Designing a minibinder against a Pseudomonadota thioesterase

The target was a thioesterase superfamily protein from Pseudomonadota, possibly a single domain of it.

Target sequence: MENRKHIHTTRIAMRWGDMDALGHVNNTVYFRYMEQARIEWLLQIGSDFDSRHGPVLVNAQCSFLRQLKYPCEVEVKSYIGAVGRSSFEASYEIRRADLPEVVFAEGTAKIVWVDFDLEKSIPLPEDLRQLLTNPAPVA

Starting minibinder: MSELEKIAEEALKEMDNSKSEEEAFEAMQKGMEKLYEEYDGSELAGDDDYEVEFFDNLLKLIFKFRRIVQ

A model of the two together, with the target as the first chain:
């Protein structure tokens, strides 16, 4: 992922219920952490989506490198990769906030901008395209 | 009827015939994998009109599933 840009970092307090009966975070929960990071960033930048136009996840994957256990503050670093006409690729590194040098999971997502009434893809809004290609530095 | 449309129509039919949300999800996933394989293997990959067709067929499956789980 050589040309990706770090755009956002999200902190999530893990809940006890995020773990399954085996005492580790359930694999499906990692996707929820990445979703939270994605939505938080879109809302923060003032993305213009509503009940008619907005993002749809069309692909997601996650590599589970190390198990997470409660208690934990989860850190999700969000990156932007390729930007298309109607779509963009995001990637994520999931870490513990107290172990920032260790990556616990890595994920990817492909997001498509959609007209929900037509159920068809539409071009990315121009202001979003500019932010995706020229993101503000992460503090 | 394009090959992308044929793949999507087959997946939609399998979703209609599903007996559970889990079966419908599996049918959608299989259809999406076939759509990605067809798109990535095509000489038209990267062409704007073909990419629109590809995403629109993916969206047919995704929105079908959303209606099933509502």
């Amino acid at each position: 992922m050589e040309n990706r840009k770090h755009i956002h970092t999200t902190r999530i307090a893990m809940r006890w219920g995020d773990m399954d009966a085996l005492g580790h975070v359930n694999n499906t929960v990692y996707f929820r952490y990445m979703e939270q990071a994605r939505i938080e960033w879109l809302l923060q930048i003032g993305s213009d989506f509503d009940s008619r136009h907005g993002p749809v996840l069309v692909n997601a994957q996650c590599s589970f490198l190390r198990q997470l256990k409660y208690p934990c503050e989860v850190e999700v670093k969000s990156y932007i990769g390729a930007v298309g006409r109607s779509s963009f690729e995001a990637s994520y590194e999931i870490r513990r906030a107290d172990l920032p040098e260790v990556v616990f999971a890595e994920g990817t997502a492909k997001i498509v901008w959609v007209d929900f009434d037509l159920e068809k893809s539409i071009p990315l809004p121009e202001d979003l395209r500019q932010l995706l290609t020229n993101p503000a530095p992460v503090a | 009827m394009s090959e992308l449309e044929k793949i999507a129509e087959e997946a939609l039919k399998e979703m209609d015939n599903s007996k559970s949300e889990e079966e419908a999800f599996e049918a959608m996933q299989k259809g999406m994998e076939k759509l990605y394989e067809e798109y990535d293997g095509s000489e038209l990959a990267g062409d704007d009109d073909y990419e629109v067709e590809f995403f629109d067929n993916l969206l047919k499956l995704i929105f079908k599933f959303r209606r099933i789980v509502q």

Every structure and outcome here came from computation rather than measurement.

1. Leucine in place of Val52 gave predicted affinity on a par with the starting design. Valine, on the binder's third helix, only grazed the target's Arg85 and Ser121, and leucine did the same. Extra hydrocarbon apparently found little to grip beside these polar residues, so the start remained the working design.

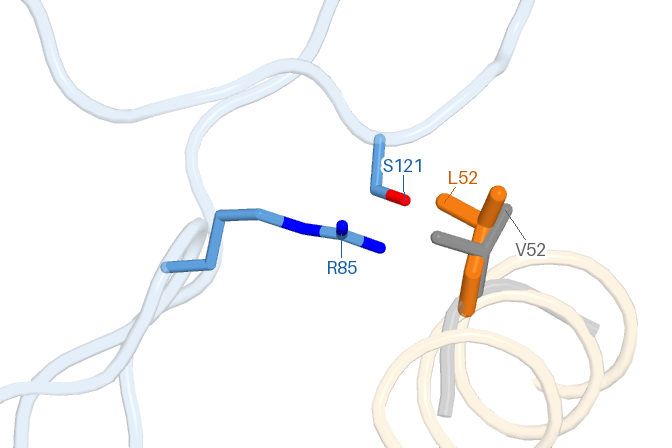
Leucine in place of Val52 near the target's Arg85 and Ser121, with the old side chain gray, the new one orange and target residues blue. These views use one predicted model apiece and draw its polar contacts as dashes; a bond that most other predictions lack is treated as absent in the text.

2. Asparagine in place of Phe55 was predicted to leave the binder better able to bind. The ring, also on helix 3, had rested against the target's Ser87, Lys110 and Val112. Asparagine kept the Val112 contact and hydrogen-bonded to Ser86, Ser87 and Lys110, suggesting that this largely polar patch suited a small amide. Elsewhere, the binder's Tyr36 gained a hydrogen bond to target Asn59 and its Asp48 gained packing and a salt bridge with target Arg85, while its Asp56 stopped packing against target Lys120. This became the working design.

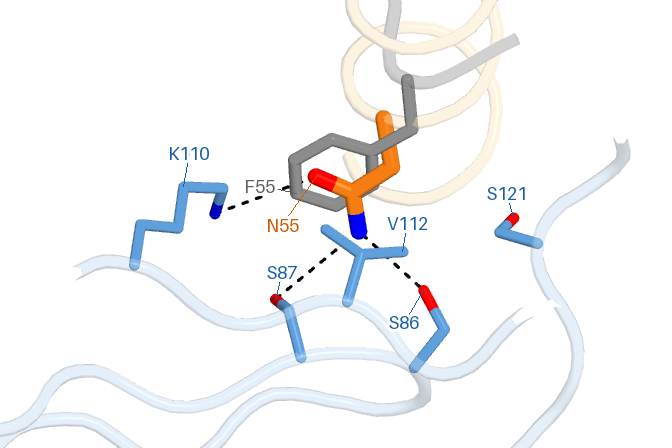
Asparagine in place of Phe55, with the target's Ser86, Ser87, Lys110, Val112 and Ser121.

3. Threonine in place of Phe63 strongly disfavored predicted binding. Phenylalanine, farther along helix 3, had lain against the target's Val114, Phe116 and Glu119. The variant could not be placed reliably on the target, so there were no new contacts to interpret. A short, branched side chain probably could not cover the same surface, and Phe63 stayed.

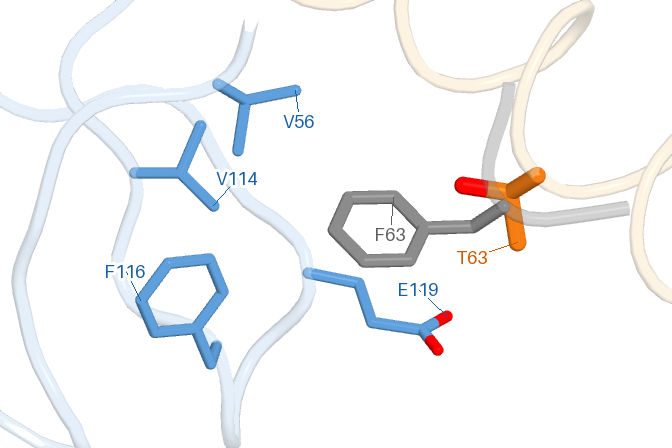
Threonine in place of Phe63, with the target's Val56, Val114, Phe116 and Glu119.

4. With methionine in place of Phe63, the modelled binder fell far short of the working design. Methionine still reached the target's Phe116 but lost Val114 and Glu119, and the binder's Leu59 came away from target Ser121. Being hydrophobic was evidently not enough, and the broad, flat shape of the ring seemed to matter. The substitution was dropped.

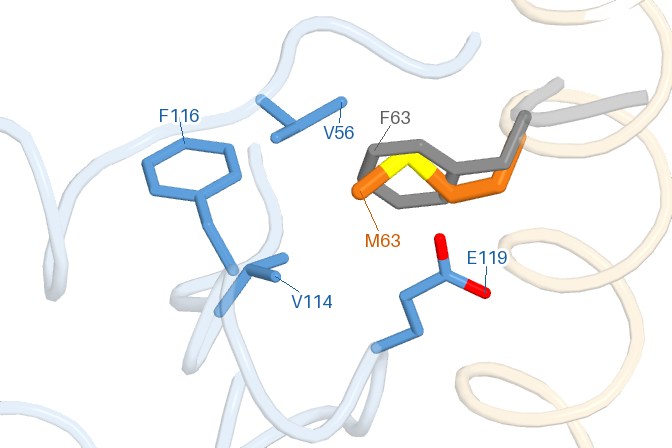
Methionine in place of Phe63, with the target's Val56, Val114, Phe116 and Glu119.

5. Tyrosine in place of Asp49 brought a loss of predicted affinity. The aspartate, on helix 3, had formed a salt bridge with the target's Arg85, whereas tyrosine made no lasting contact. The binder's neighboring Asp48 also lost its bridge to that arginine. Taking negative charge away from this positive spot was a plausible cause, and Asp49 was retained.

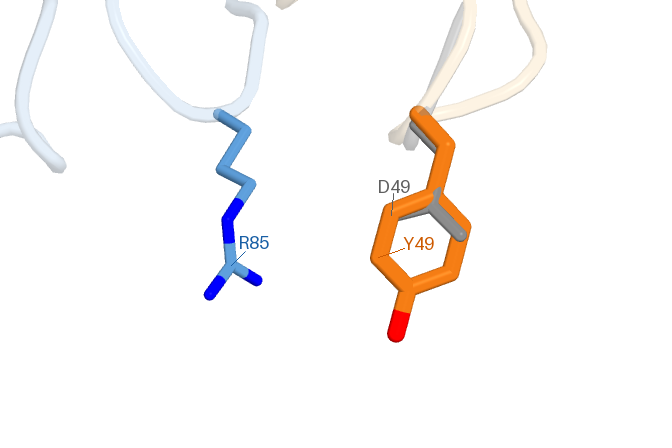
Tyrosine in place of Asp49, with the target's Arg85.

6. Asparagine in place of Tyr36 was expected to make the binder less able to bind. From helix 2, tyrosine had both packed against and hydrogen-bonded to the target's Asn59. Asparagine can form hydrogen bonds too, but it made no stable contact here, probably because it was too short to span the gap. The working design kept its tyrosine.

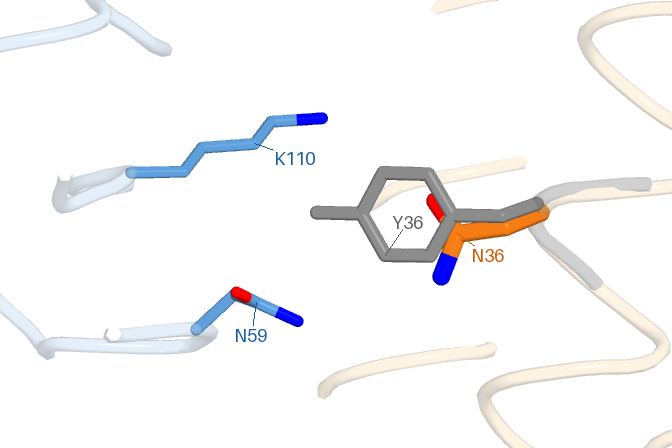
Asparagine in place of Tyr36, with the target's Asn59 and Lys110.

7. Aspartate in place of Val52 favored binding in the prediction. Where valine had merely brushed the target's Arg85, Ser86 and Ser121, aspartate formed a salt bridge with Arg85 and a hydrogen bond to Ser86. Nearby, the binder's Asp48 gave up its bridge to Arg85, and its Glu51 traded contacts with target Gly84 and the Arg85 backbone for a salt bridge with target Lys110. Since leucine had added nothing here, the likely lesson was that this loop rewarded complementary charge more than bulk. Asp52 joined Asn55 in the working design.

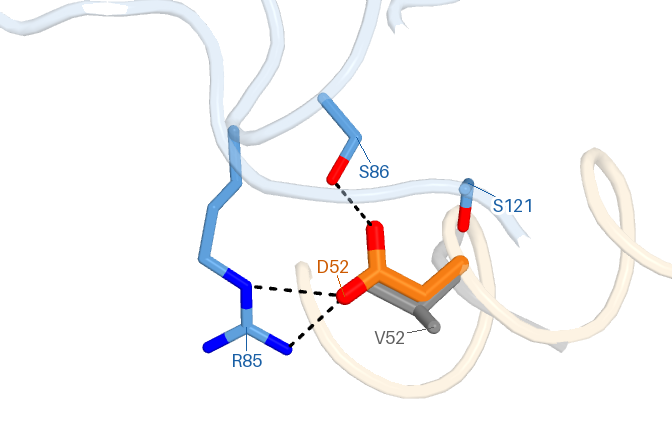
Aspartate in place of Val52, with the target's Arg85, Ser86 and Ser121.

8. With asparagine in place of Asp56, the binder appeared to match the working design in predicted binding. Both side chains hydrogen-bonded from helix 3 to the target's Ser121, including its backbone, although the variant lost a hydrogen bond between binder Glu51 and target Ser87. The negative charge seemed dispensable as long as the Ser121 bonds survived. With nothing gained, Asp56 stayed.

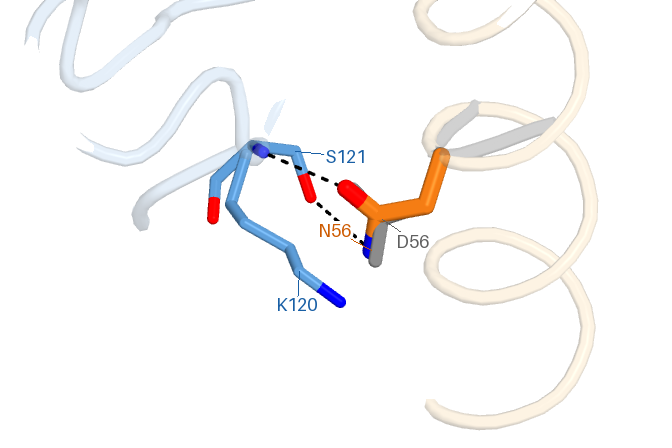
Asparagine in place of Asp56, with the target's Lys120 and Ser121.

9. Asparagine in place of Phe63 lowered predicted affinity. It touched only the target's Glu119, abandoning the nonpolar Val114 and Phe116, which again pointed to a need for the ring. The setback was smaller than with threonine or methionine. The contacts did not explain that difference, and those variants had been made before Asp52 was present. Phenylalanine was kept.

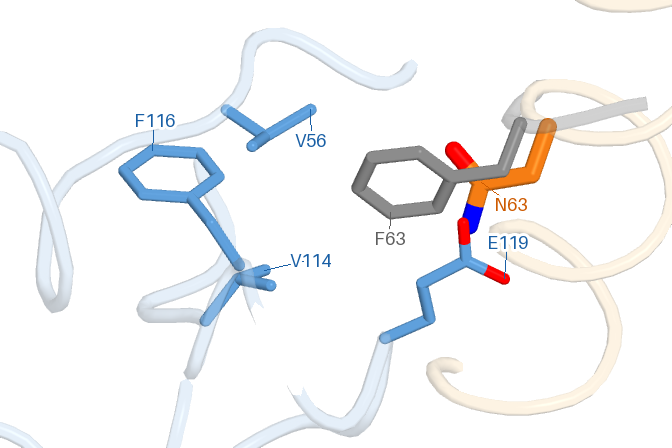
Asparagine in place of Phe63, with the target's Val56, Val114, Phe116 and Glu119.

10. Serine in place of Leu59 was predicted to leave the binder far less able to bind. Leucine, on helix 3, had nestled against the target's Val56, Val114, Lys120 and Ser121, while serine only skimmed Val58, Val112 and Val114. The binder's Tyr36 and Glu51 also lost contacts. New polar interactions from its Asp52, Asn55 and Asp56 did not compensate, presumably because a small hydroxyl side chain left the target's valines poorly covered. Leu59 remained.

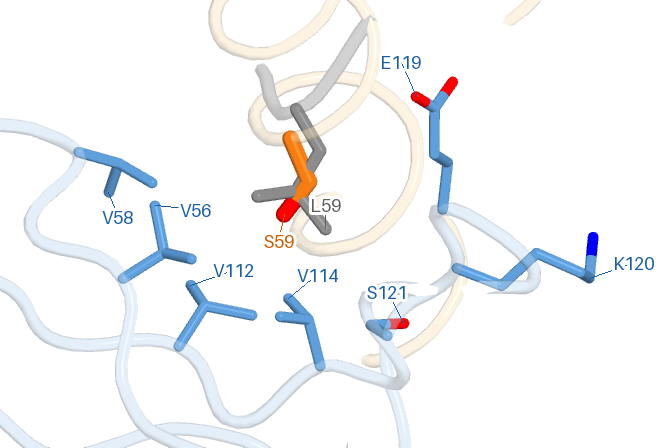
Serine in place of Leu59, with the target's Val56, Val58, Val112, Val114, Glu119, Lys120 and Ser121.

11. Lysine in place of Met32, on helix 2, had a favorable influence on modelled binding. Methionine had scarcely reached the target's Val58. Lysine hydrogen-bonded to the backbone of that residue and lay against target Asn59, while the binder's Phe54 gained packing on target Lys110. A long side chain tipped with an amine can reach a strand's backbone carbonyl and donate a hydrogen bond, which may explain the gain. Lys32 was carried forward with Asp52 and Asn55.

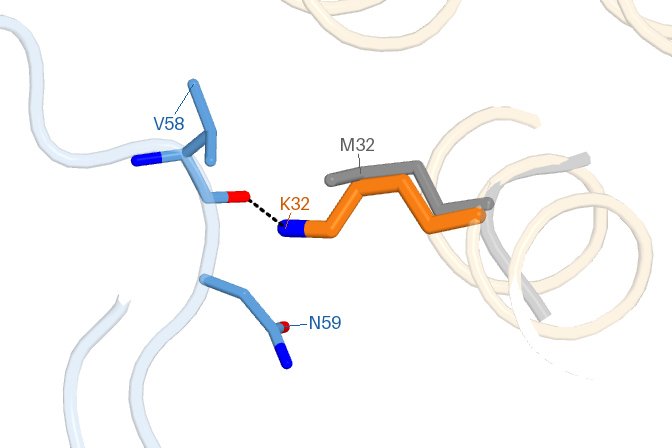
Lysine in place of Met32, with the target's Val58 and Asn59.

12. With phenylalanine in place of Tyr36, the binder was computed to do about as well as the working design. By this stage tyrosine was packing on the target's Asn59 without its earlier hydrogen bond. Phenylalanine preserved that packing and also touched target Lys110. Taken with round 6, this suggested that the ring counted for more than the hydroxyl. Tyr36 was left as it was.

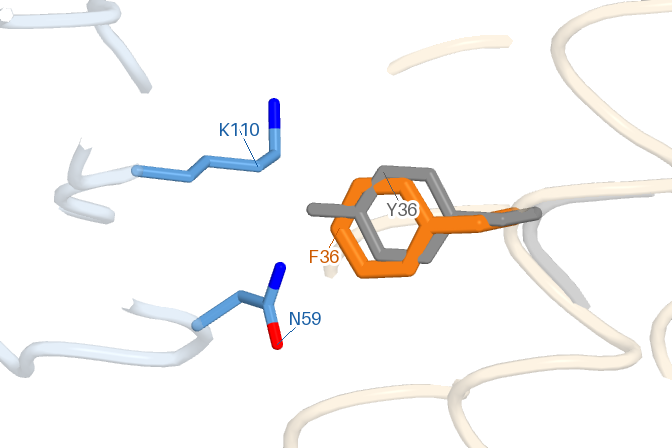
Phenylalanine in place of Tyr36, with the target's Asn59 and Lys110.

13. Lysine in place of Arg67 left predicted affinity essentially level. Near the end of helix 3, either residue formed a salt bridge with the target's Glu119, so arginine's particular shape seemed unnecessary. The working design did not change.

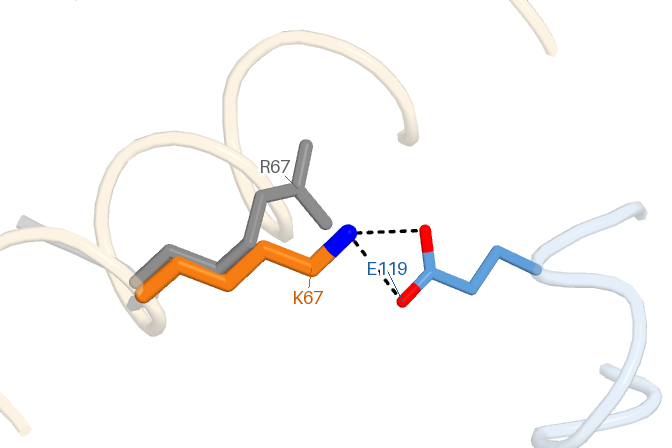
Lysine in place of Arg67, with the target's Glu119.

14. Alanine in place of Asp56 was expected to leave the binder much less able to bind. The hydrogen bonds to the target's Ser121 disappeared, and the methyl group found no consistent partner. Asparagine had kept those bonds at no apparent cost, so together the two rounds implied that hydrogen bonding, rather than charge, was this position's job. Asp56 was retained.

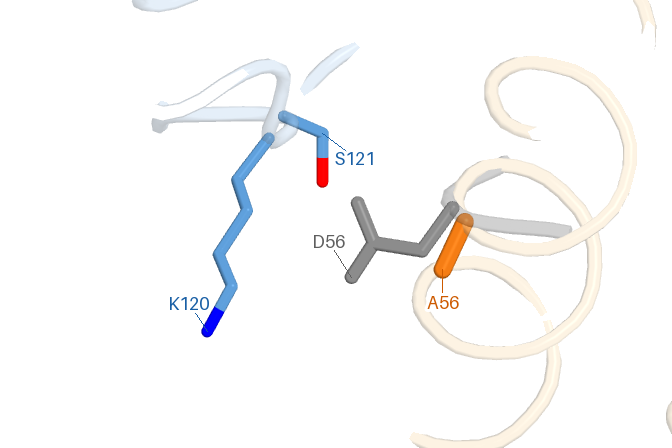
Alanine in place of Asp56, with the target's Lys120 and Ser121.

15. Histidine in place of Arg67 had a roughly neutral influence on predicted binding. The salt bridge to the target's Glu119 became a hydrogen bond. Histidine is mostly uncharged at neutral pH, so a full positive charge did not appear essential here. Arg67 stayed in the working design.

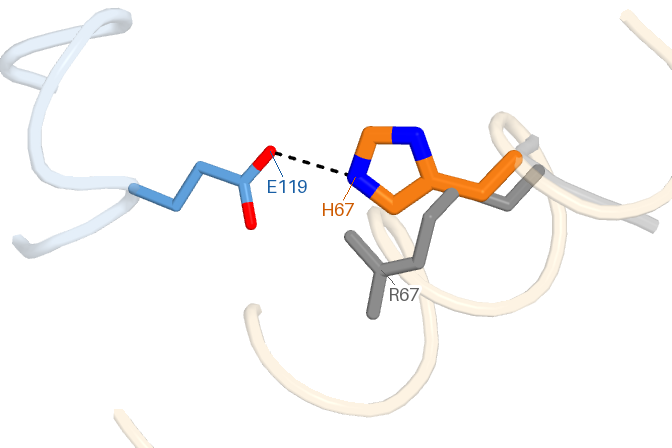
Histidine in place of Arg67, with the target's Glu119.

16. With arginine in place of Asn55, the binder was predicted to underperform the working design by a wide margin. Asparagine had been hydrogen-bonding to the target's Ser87 and Lys110 and resting on Val112, but the variant gave no trustworthy bound arrangement. Size alone was an unlikely explanation, since phenylalanine had once been accommodated. A long, positive side chain beside Lys110 may have been repelled. Asn55 was kept.

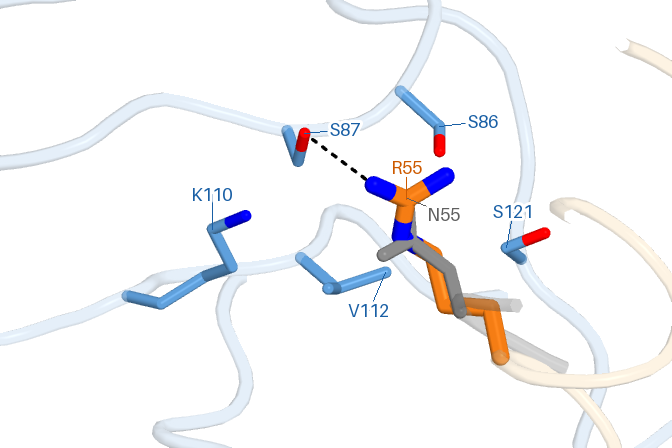
Arginine in place of Asn55, with the target's Ser86, Ser87, Lys110, Val112 and Ser121.

17. Glutamate in place of Asp49 produced about the same predicted affinity. The salt bridge with the target's Arg85 dwindled to a faint contact, so that particular bridge seemed expendable. Unlike tyrosine in round 5, glutamate preserved the negative charge, and the binder's Asp52 was now also there to pair with Arg85. Either could have cushioned the change. Asp49 remained.

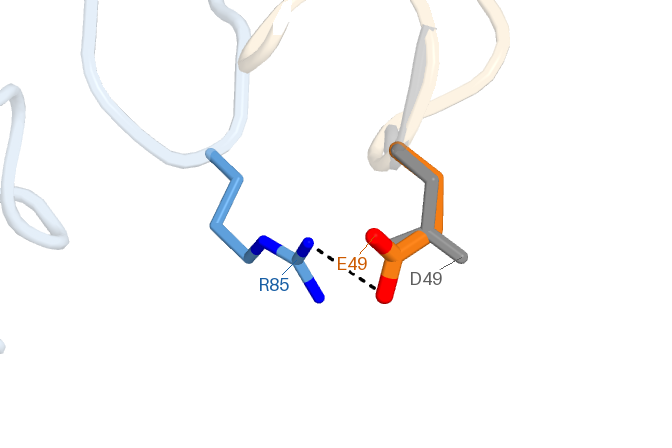
Glutamate in place of Asp49, with the target's Arg85.

The best design overall was the one from round 11, with lysine in place of Met32, aspartate in place of Val52 and asparagine in place of Phe55. It was predicted to bind far better than the start, and its interface was modelled with confidence.

Final minibinder: MSELEKIAEEALKEMDNSKSEEEAFEAMQKGKEKLYEEYDGSELAGDDDYEDEFNDNLLKLIFKFRRIVQ

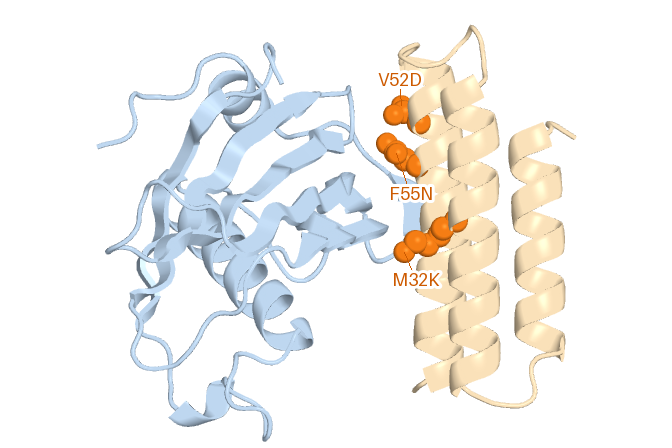
The whole final complex, with the target pale blue, the binder pale orange and the side chains that differ from the start as orange spheres.

For this target, the predictions favored a hydrophobic anchor on helix 3: binder Leu59 against target Val56 and Val114, and the ring of binder Phe63 against target Val114 and Phe116. The binder's Leu58 and Ile62 also packed on target Val58, though neither was varied. Beside that anchor, the predictions favored compact polar side chains, with asparagine at binder position 55 for target Ser87 and Lys110, and aspartate or asparagine at 56 for target Ser121.

Near the target's Arg85, acidic residues did best, namely aspartate at binder position 52 and either aspartate or glutamate at 49. On helix 2, the predictions favored lysine at 32 to reach the backbone of target Val58, and an aromatic ring at 36 against target Asn59. Position 67 was forgiving, with arginine, lysine and histidine all engaging target Glu119. The substitutions to avoid, by prediction, were serine at 59, a nonaromatic residue at 63, alanine at 56 and arginine at 55, and less severely asparagine at 36 and tyrosine at 49.